# Residue replacements in a nanobody designed against an MBL fold metallo-hydrolase

The target is an MBL fold metallo-hydrolase from Hyphomicrobiales.

Target sequence: MKLTWFGNTTFRIHTGGQIVVVDAGAAPKRIDANELVSGADHVIGLNGNRKVTELPAWKPRPRQRLLDAGEQVRPVEVWSAAPDCLLIDADEDMPLLLIAGSVPQLGRWAEKTVIVIVGQTLAQRVERLVDIALPRLIALAGDDDELDRAFAKLQHKLDGASLIALEPGLAVEV

Starting nanobody, numbered sequentially along the chain: DVQLVESGGGLVQPGGSLRLSCAASESISSIIAMAWYRQGPGEQRELVAVILQNGMQVYADSVKGRFTISRDNAKNMVYLLMSNLRPEDTAVYYCNRQGQKPWGQGTQVTVSS

Structure prediction before any mutation:
Amino acid sequence: MKLTWFGNTTFRIHTGGQIVVVDAGAAPKRIDANELVSGADHVIGLNGNRKVTELPAWKPRPRQRLLDAGEQVRPVEVWSAAPDCLLIDADEDMPLLLIAGSVPQLGRWAEKTVIVIVGQTLAQRVERLVDIALPRLIALAGDDDELDRAFAKLQHKLDGASLIALEPGLAVEV
Amino acid sequence: DVQLVESGGGLVQPGGSLRLSCAASESISSIIAMAWYRQGPGEQRELVAVILQNGMQVYADSVKGRFTISRDNAKNMVYLLMSNLRPEDTAVYYCNRQGQKPWGQGTQVTVSS
Repeated sequence: MKLTWFGNTTFRIHTGGQIVVVDAGAAPKRIDANELVSGADHVIGLNGNRKVTELPAWKPRPRQRLLDAGEQVRPVEVWSAAPDCLLIDADEDMPLLLIAGSVPQLGRWAEKTVIVIVGQTLAQRVERLVDIALPRLIALAGDDDELDRAFAKLQHKLDGASLIALEPGLAVEV
Repeated sequence: DVQLVESGGGLVQPGGSLRLSCAASESISSIIAMAWYRQGPGEQRELVAVILQNGMQVYADSVKGRFTISRDNAKNMVYLLMSNLRPEDTAVYYCNRQGQKPWGQGTQVTVSS
């Protein structure tokens, strides 16, 4: 999975052989909109009209191996979850949960998931998250003051936990 | 406050290799995320690689497969092994923990034919 945060709630996500761009319209003005959406298979809003799921009961779709017959890779699935919460699932990659609001209740699938927390109150939201789940990776997207507070507050609470900060405009491979 | 000192930079030809070192003044074993950053001429400082407390590694897309980050908690050291270097890798390289901000002096890497 390749993940780029561009600021605000804007992301470019490479997963399952596809490219998903989230909240392209929210990107900072310095971001070239044509470059941001270039080659994207999906351009979506963080909030939008799409299928909804209850995260505690959610399950990954059954994995399907279609490539032996020369069939196309199935589209990634995108779910609206709790308010300001987006779930992306692909056949040959980890699920990604994007949280711009409050941390929702989760299911056991969260243990195999990359969870992105974006915006404000990062320290409080990461604390809530680690109380209820141990994700594969937690990625923080916020300003320097939010990141400083989060890492300082959590240094004694995340023994063995996987936590990184994202840098605006920089693609990372997870 | 952890004091961090970068070393191992130098002049290298394209396709060459370097190993950068980051020496910490105190234990790094409890630090969640140690990282290498770089700043090229006239550019903003950018993340290169992260090594987490549990040994997980995360890389910028531009260096994936060419660079390897590692840590030695017993020696309070973080390393960046750079292979197949390119002119665009020319930068001052900085070691720091994520979410912290006094930066060290860094170590200069110059990739030039």

All structures and outcomes here are computed predictions, with no laboratory measurement behind them.

## Round 1

The binder receives two replacements, serine 30 to asparagine in CDR1 and tyrosine 59 to serine in CDR2. Ser30 grazes target Gln155, and Tyr59 shares a backbone hydrogen bond with target Glu173.

Predicted binding is stronger, and this variant becomes the baseline. Asn30 forms a backbone hydrogen bond to target Gln155, while Ser59 keeps the main-chain bond, which needs no aromatic ring. Binder Lys64 gains a salt bridge to target Glu173 and binder Gln98 meets target Ile164, although binder Ile32 leaves target Leu154. The added polar contacts may explain the gain, but neither replacement can be credited alone.

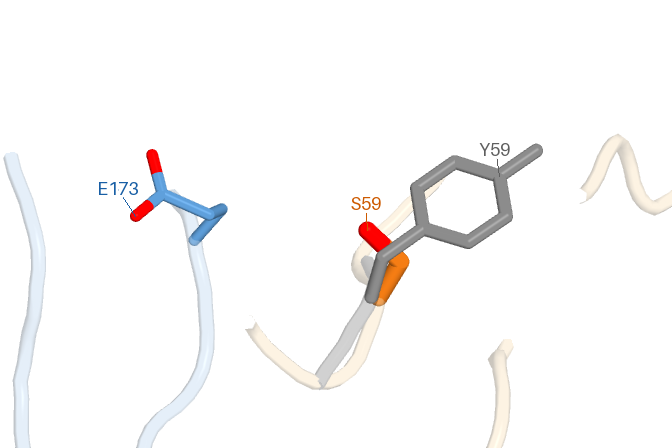
Tyrosine 59 to serine, with the old side chain in gray, the new one in orange and target Glu173 in blue. Each close-up shows one of several predicted models, with close polar atoms joined by dashes; the description keeps to bonds found in a majority of the models.

## Round 2

The replacement is isoleucine 31 to leucine in CDR1, where Ile31 makes only glancing contact with target Gln155.

The variant comes out far behind in the prediction and is dropped. It has no reliable modelled placement on the target. So slight a contact does not explain the loss; isoleucine may instead help shape the loop.

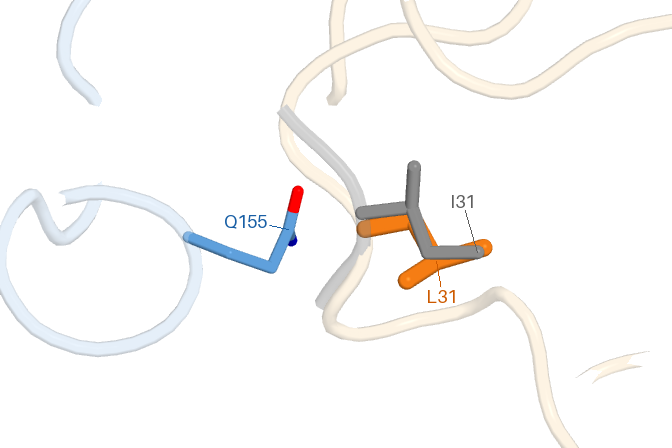
Isoleucine 31 to leucine, overlaid on the baseline pose beside target Gln155.

## Round 3

CDR2 takes asparagine 54 to tyrosine. Asn54 hydrogen bonds to Ser162 in a target loop.

This design is expected to be a much weaker binder, so the baseline stands. No convincing complex emerges. A bulky ring probably cannot reproduce the short amide's hydrogen bond and may crowd the target loop.

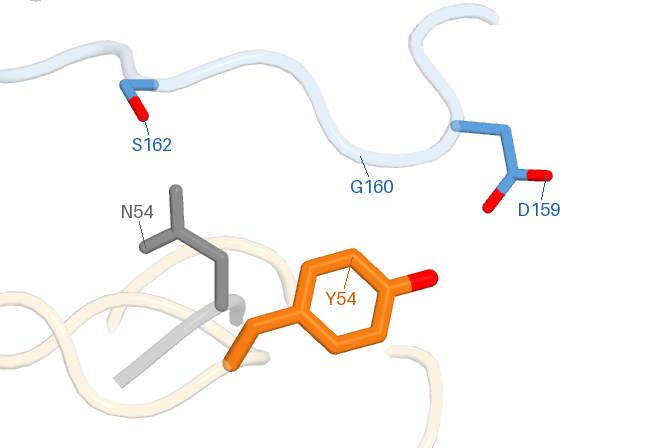
Asparagine 54 to tyrosine, overlaid on the baseline pose with target Asp159, Gly160 and Ser162.

## Round 4

Isoleucine 32 to proline in CDR1 is paired with valine 58 to threonine in CDR2. Ile32 rests against target Gln155, Leu158 and Leu163, and Val58 against the target's strand residues Ile164 and Val172.

Predicted binding is much weaker, and neither replacement is kept. The binder's position becomes uncertain. Proline could distort CDR1, and threonine brings a hydroxyl to a hydrophobic surface, so either may be responsible.

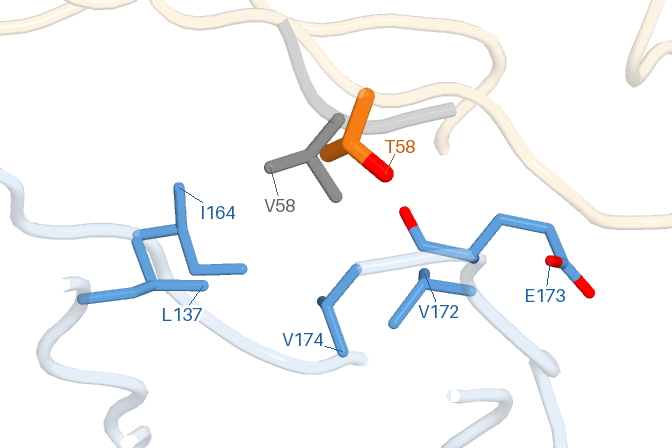
Valine 58 to threonine, superimposed on the baseline pose near target Leu137, Ile164, Val172 and Val174.

## Round 5

Two CDR2 neighbors change, glutamine 57 to leucine and valine 58 to phenylalanine. Gln57 has no consistent partner on the target, whereas Val58 touches target Ile164 and Val172.

In the prediction the pair falls far behind the baseline, which is retained. No dependable bound arrangement is found. Phenylalanine may be too large for the space valine fills, though an effect of Leu57 cannot be excluded.

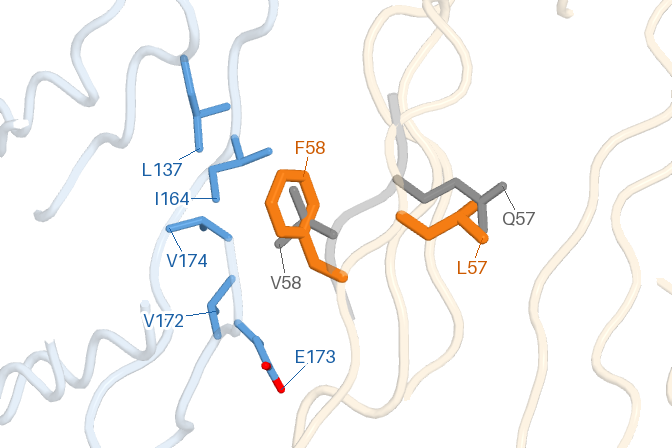
Valine 58 to phenylalanine and glutamine 57 to leucine, with target Ile164, Val172, Glu173 and Val174.

## Round 6

The replacement is serine 59 to lysine in CDR2. Ser59 bonds to target Glu173, backbone to backbone.

Predicted binding is about the same, and Ser59 stays. Lys59 makes the same bond. Binder Arg97 gains a hydrogen bond to target Gln155 as binder Asn30 loses its own, and binder Leu47 parts from target Glu167. Position 59 seems tolerant because its contact runs through the main chain.

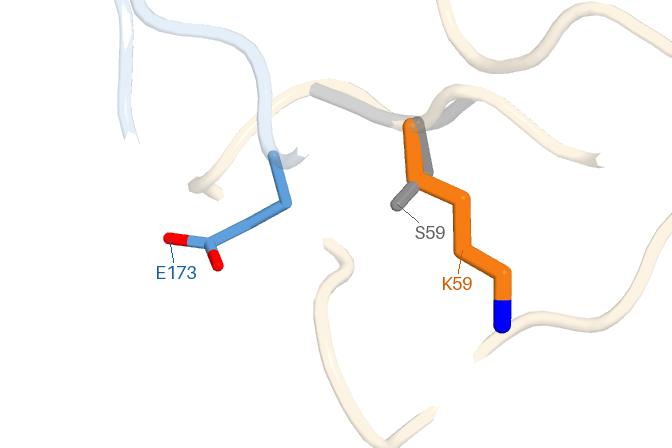
Serine 59 to lysine, beside target Glu173.

## Round 7

This round combines isoleucine 31 to arginine in CDR1 with glutamine 53 to arginine in CDR2. Ile31 brushes target Gln155, and Gln53 lightly meets target Leu158 and Gly160.

The result is expected to be a far weaker binder and is set aside. It cannot be placed on the target with confidence. Two long, charged side chains may disturb the binder's loops, but the faint original contacts offer no clear explanation.

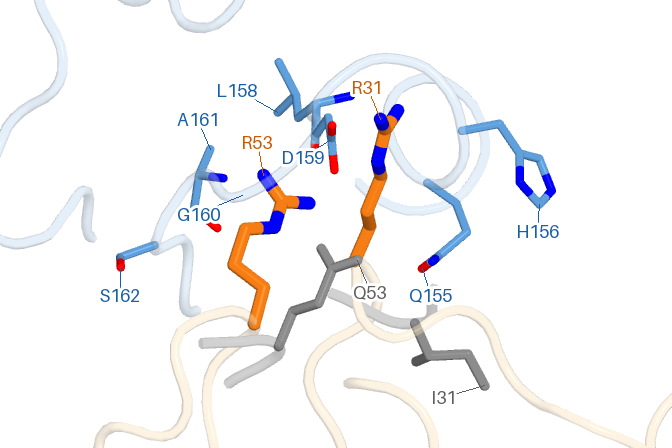
Glutamine 53 to arginine and isoleucine 31 to arginine, overlaid on the baseline pose near target Gln155, Leu158, Asp159 and Gly160.

## Round 8

Isoleucine 31 to threonine in CDR1 accompanies leucine 52 to isoleucine in CDR2. Ile31 just reaches target Gln155, while Leu52 lies against target Ser162 and Ile164.

Predicted binding is much weaker, leaving the baseline unchanged. The modelled complex is too uncertain to read. Branching nearer the backbone may fit poorly at position 52, or the loss of Ile31 may suffice, as in round 2.

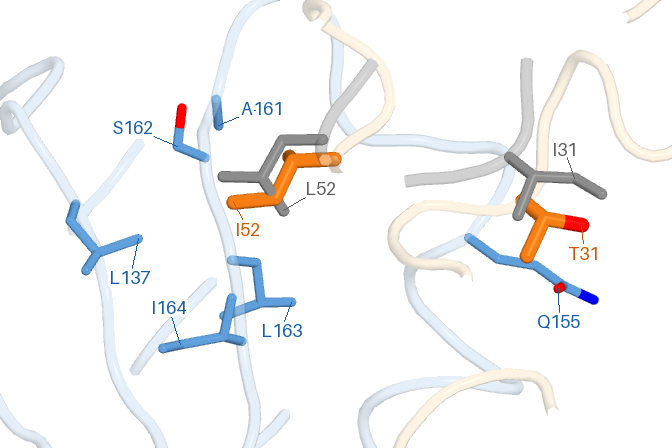
Leucine 52 to isoleucine and isoleucine 31 to threonine, with target Gln155, Ser162 and Ile164.

## Round 9

CDR1 takes isoleucine 31 to lysine, at a position that skims target Gln155.

The variant comes out far behind in the prediction, and Ile31 remains. No trustworthy pose results. Since both a charged residue and the hydrophobic leucine do poorly on their own, isoleucine's particular shape may matter here, although its target contacts do not show why.

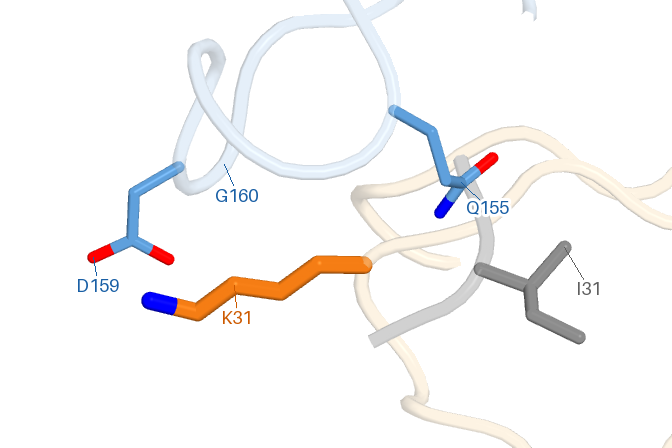
Isoleucine 31 to lysine, superimposed on the baseline pose with target Gln155, Asp159 and Gly160.

## Round 10

The replacements are asparagine 54 to serine and methionine 56 to tryptophan, both in CDR2. Asn54 hydrogen bonds to target Ser162, and Met56 leans on target Leu137.

A much weaker binder is expected, so both are discarded. The nanobody finds no well-defined position on the target. Serine may be too short for the hydrogen bond, or the rigid indole may not fit where flexible methionine does.

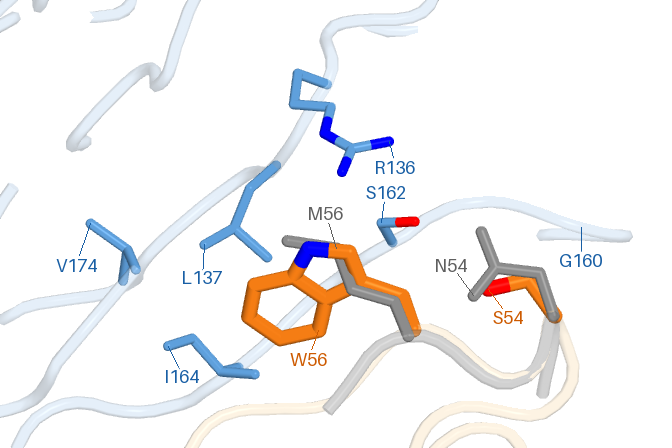
Methionine 56 to tryptophan and asparagine 54 to serine, overlaid on the baseline pose near target Arg136, Leu137 and Ser162.

## Round 11

The replacement is leucine 52 to alanine in CDR2. Leu52 contacts target Ser162 and Ile164, where a loop runs into a strand.

Predicted binding is much stronger, and the variant becomes the baseline. Ala52 touches only target Ser162, and binder Gln98 also gives up target Ile164. However, binder Ile32 regains Phe151 and Leu154 on the target helix. Removing bulk plausibly lets the binder settle so that CDR1 sits better on this hydrophobic surface.

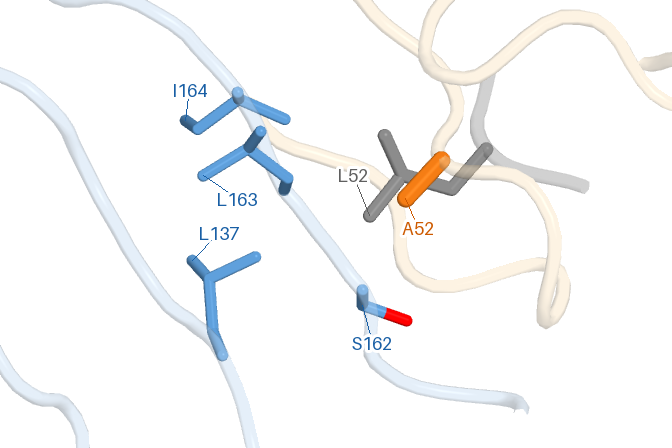
Leucine 52 to alanine, with target Leu137, Ser162, Leu163 and Ile164.

## Round 12

Valine 50 to isoleucine in CDR2 is combined with glycine 99 to leucine in CDR3. Val50 sits against target Ile164, and Gly99 grazes target Asp148 and Phe151.

This design comes out behind in the prediction and is not kept. Ile50 still touches target Ile164, and Leu99 reaches target Leu147, Phe151 and Ala165. Meanwhile, binder Gln98 loses target Phe151, and binder Leu47 loses a backbone hydrogen bond to target Glu167. Extra bulk at either site may buy contact at the expense of the existing fit.

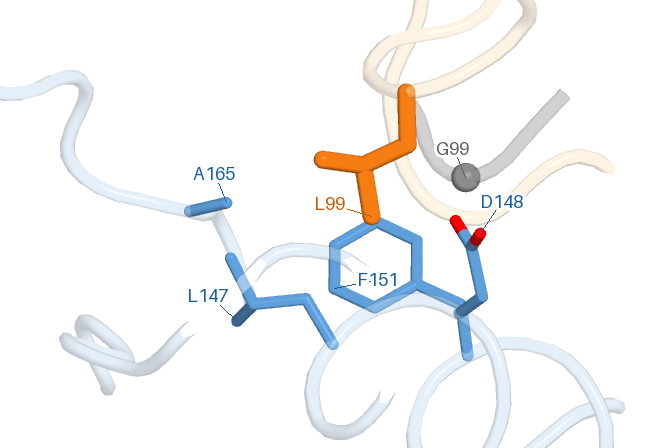
Glycine 99 to leucine, with target Leu147, Asp148, Phe151 and Ala165.

## Round 13

This round makes serine 59 to tyrosine in CDR2 and glutamine 98 to leucine in CDR3. Ser59 pairs with the backbone of target Glu173. Gln98 lies against target Phe151 and Ala165 and hydrogen bonds to the latter's backbone.

Predicted binding is far weaker, and the baseline holds. No reliable complex is obtained. Leucine's side chain cannot hydrogen bond, and the starting design accommodates Tyr59, so Leu98 is the likelier cause, though it is not tested alone.

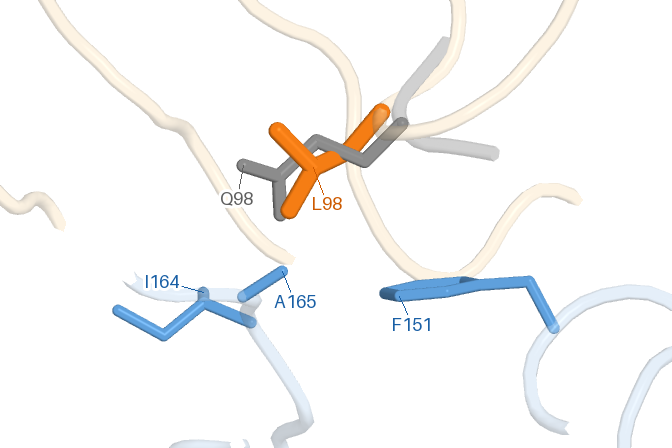
Glutamine 98 to leucine, overlaid on the baseline pose with target Phe151, Ile164 and Ala165.

## Round 14

CDR1 takes alanine 33 to valine. Ala33 rests on target Ile164.

The variant is expected to be a much weaker binder, so Ala33 stays. Its placement on the target is unresolved. Although valine suits a hydrophobic partner chemically, there is probably no room for its extra methyl groups.

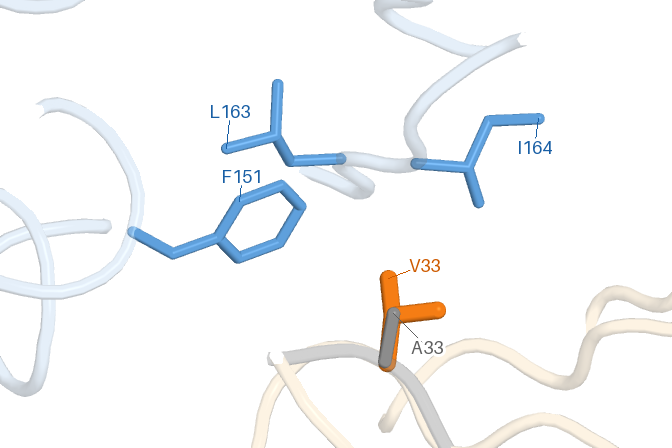
Alanine 33 to valine, superimposed on the baseline pose with target Phe151, Leu163 and Ile164.

## Round 15

CDR2 receives alanine 52 to glycine, asparagine 54 to valine and serine 59 to threonine. Ala52 and Asn54 both touch target Ser162, Asn54 also through a hydrogen bond, and Ser59 bonds to the backbone of target Glu173.

Predicted binding is weaker, and none is carried forward. Gly52 only brushes target Leu163, and Val54 meets target Gly160 and Ser162 without the hydrogen bond. Thr59 keeps its backbone bond, but binder Leu47 loses the one to target Glu167. A poorer hold around target Ser162 is a plausible cause.

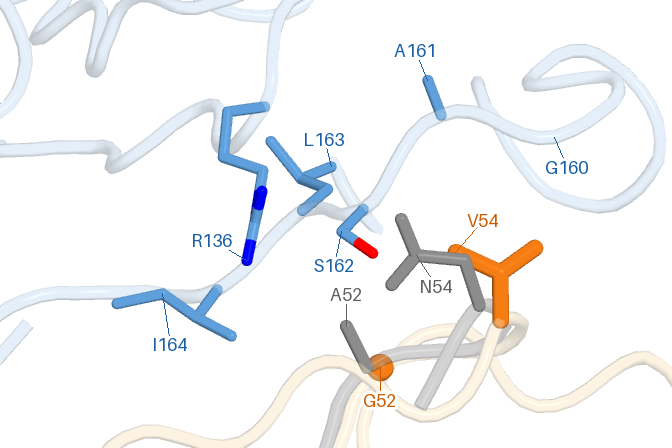
Asparagine 54 to valine and alanine 52 to glycine, with target Gly160, Ser162 and Leu163.

## Round 16

Alanine 33 to phenylalanine in CDR1 joins alanine 52 to glutamate in CDR2. These alanines touch target Ile164 and Ser162, respectively.

The pair comes out far behind in the prediction and is dropped. No credible pose remains. Both replacements add bulk where rounds 11 and 14 suggest little space, and glutamate may also bury a charge.

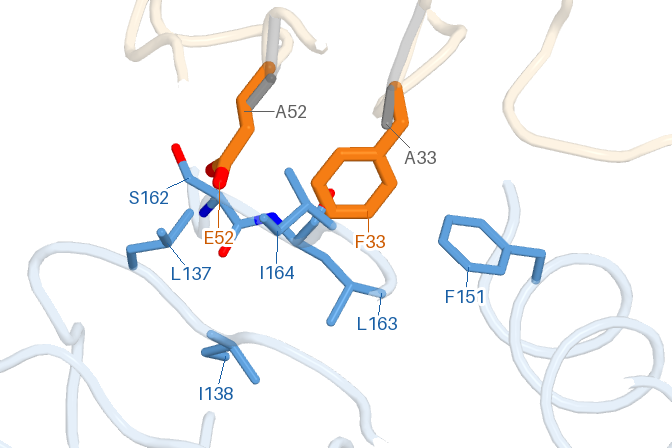
Alanine 33 to phenylalanine and alanine 52 to glutamate, overlaid on the baseline pose near target Phe151, Ser162 and Ile164.

## Round 17

CDR3 receives glycine 99 to alanine, glutamine 100 to histidine and lysine 101 to arginine. Gly99 lightly touches target Asp148 and Phe151, Gln100 has no lasting target contact, and Lys101 forms a salt bridge with target Asp148.

The design is expected to be a stronger binder and becomes the baseline. Ala99 nestles against Leu147 and Phe151 on the target helix, His100 has no regular partner, and Arg101 preserves the salt bridge. Alanine may fill a small hydrophobic gap without the bulk of round 12's leucine, but its contribution is not isolated. Binder Leu47 again loses its backbone bond to target Glu167, suggesting that bond is dispensable.

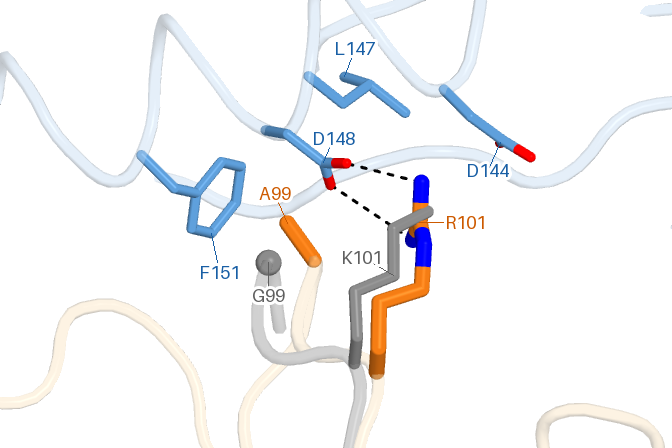
Glycine 99 to alanine and lysine 101 to arginine, with target Asp144, Leu147, Asp148 and Phe151.

## Round 18

Isoleucine 31 to leucine is made on the current baseline, where Ile31 in CDR1 still grazes target Gln155.

Predicted binding is weaker, so Ile31 is retained. Unlike in round 2, the binder keeps a defined pose, perhaps because the rest of the interface now fits better. Leu31 makes the same marginal contact, which leaves the decline unexplained.

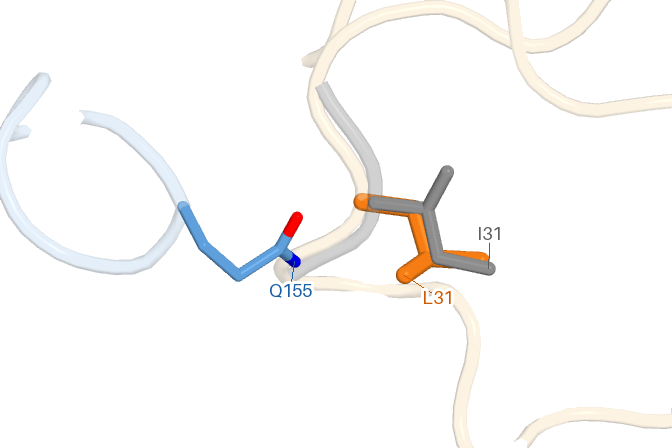
Isoleucine 31 to leucine, beside target Gln155.

## Final design

The best design is the baseline from round 17, with much stronger predicted binding than the starting nanobody. It carries Asn30 and Ser59 from round 1, Ala52 from round 11, and Ala99, His100 and Arg101 from round 17.

Final sequence: DVQLVESGGGLVQPGGSLRLSCAASESISNIIAMAWYRQGPGEQRELVAVIAQNGMQVSADSVKGRFTISRDNAKNMVYLLMSNLRPEDTAVYYCNRQAHRPWGQGTQVTVSS

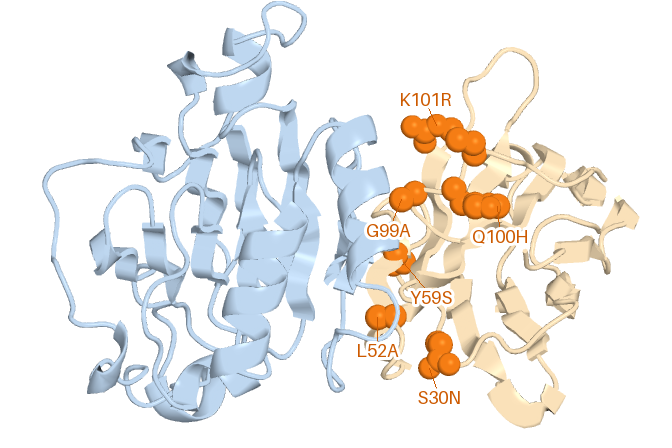
The whole final complex, with the target in pale blue, the binder in pale orange and side chains that differ from the start as orange spheres.

## What the target wants from a binder

The predictions favor closely sized hydrophobic side chains over the target's helix and strands. Binder Ile32 covers target Phe151, Leu154, Leu158 and Leu163. Binder Ala33, Val50 and Val58 gather around target Ile164, and binder Met56 lies on target Arg136 and Leu137. Alanine is favored at binder positions 33 and 52 and, less certainly, at 99.

Around this core, the favored designs keep the amides of binder Asn54 and Gln98, which hydrogen bond to target Ser162 and the backbone of target Ala165. Binder Asp61, Lys64 and Arg101 supply opposite charges for target Lys2, Glu173 and Asp148, respectively. Backbone hydrogen bonds link binder positions 30, 59 and 61 to target Gln155, Glu173 and Ala171, and position 59 accepts serine or lysine about equally.

The predictions disfavor added bulk at binder positions 33 and 52, and every tested replacement of binder Ile31, despite its minimal target contact. On the weaker evidence of combined replacements, they also disfavor proline at binder position 32, large aromatics at 56 or 58, a polar residue at 58, and loss of the amide at 54 or 98.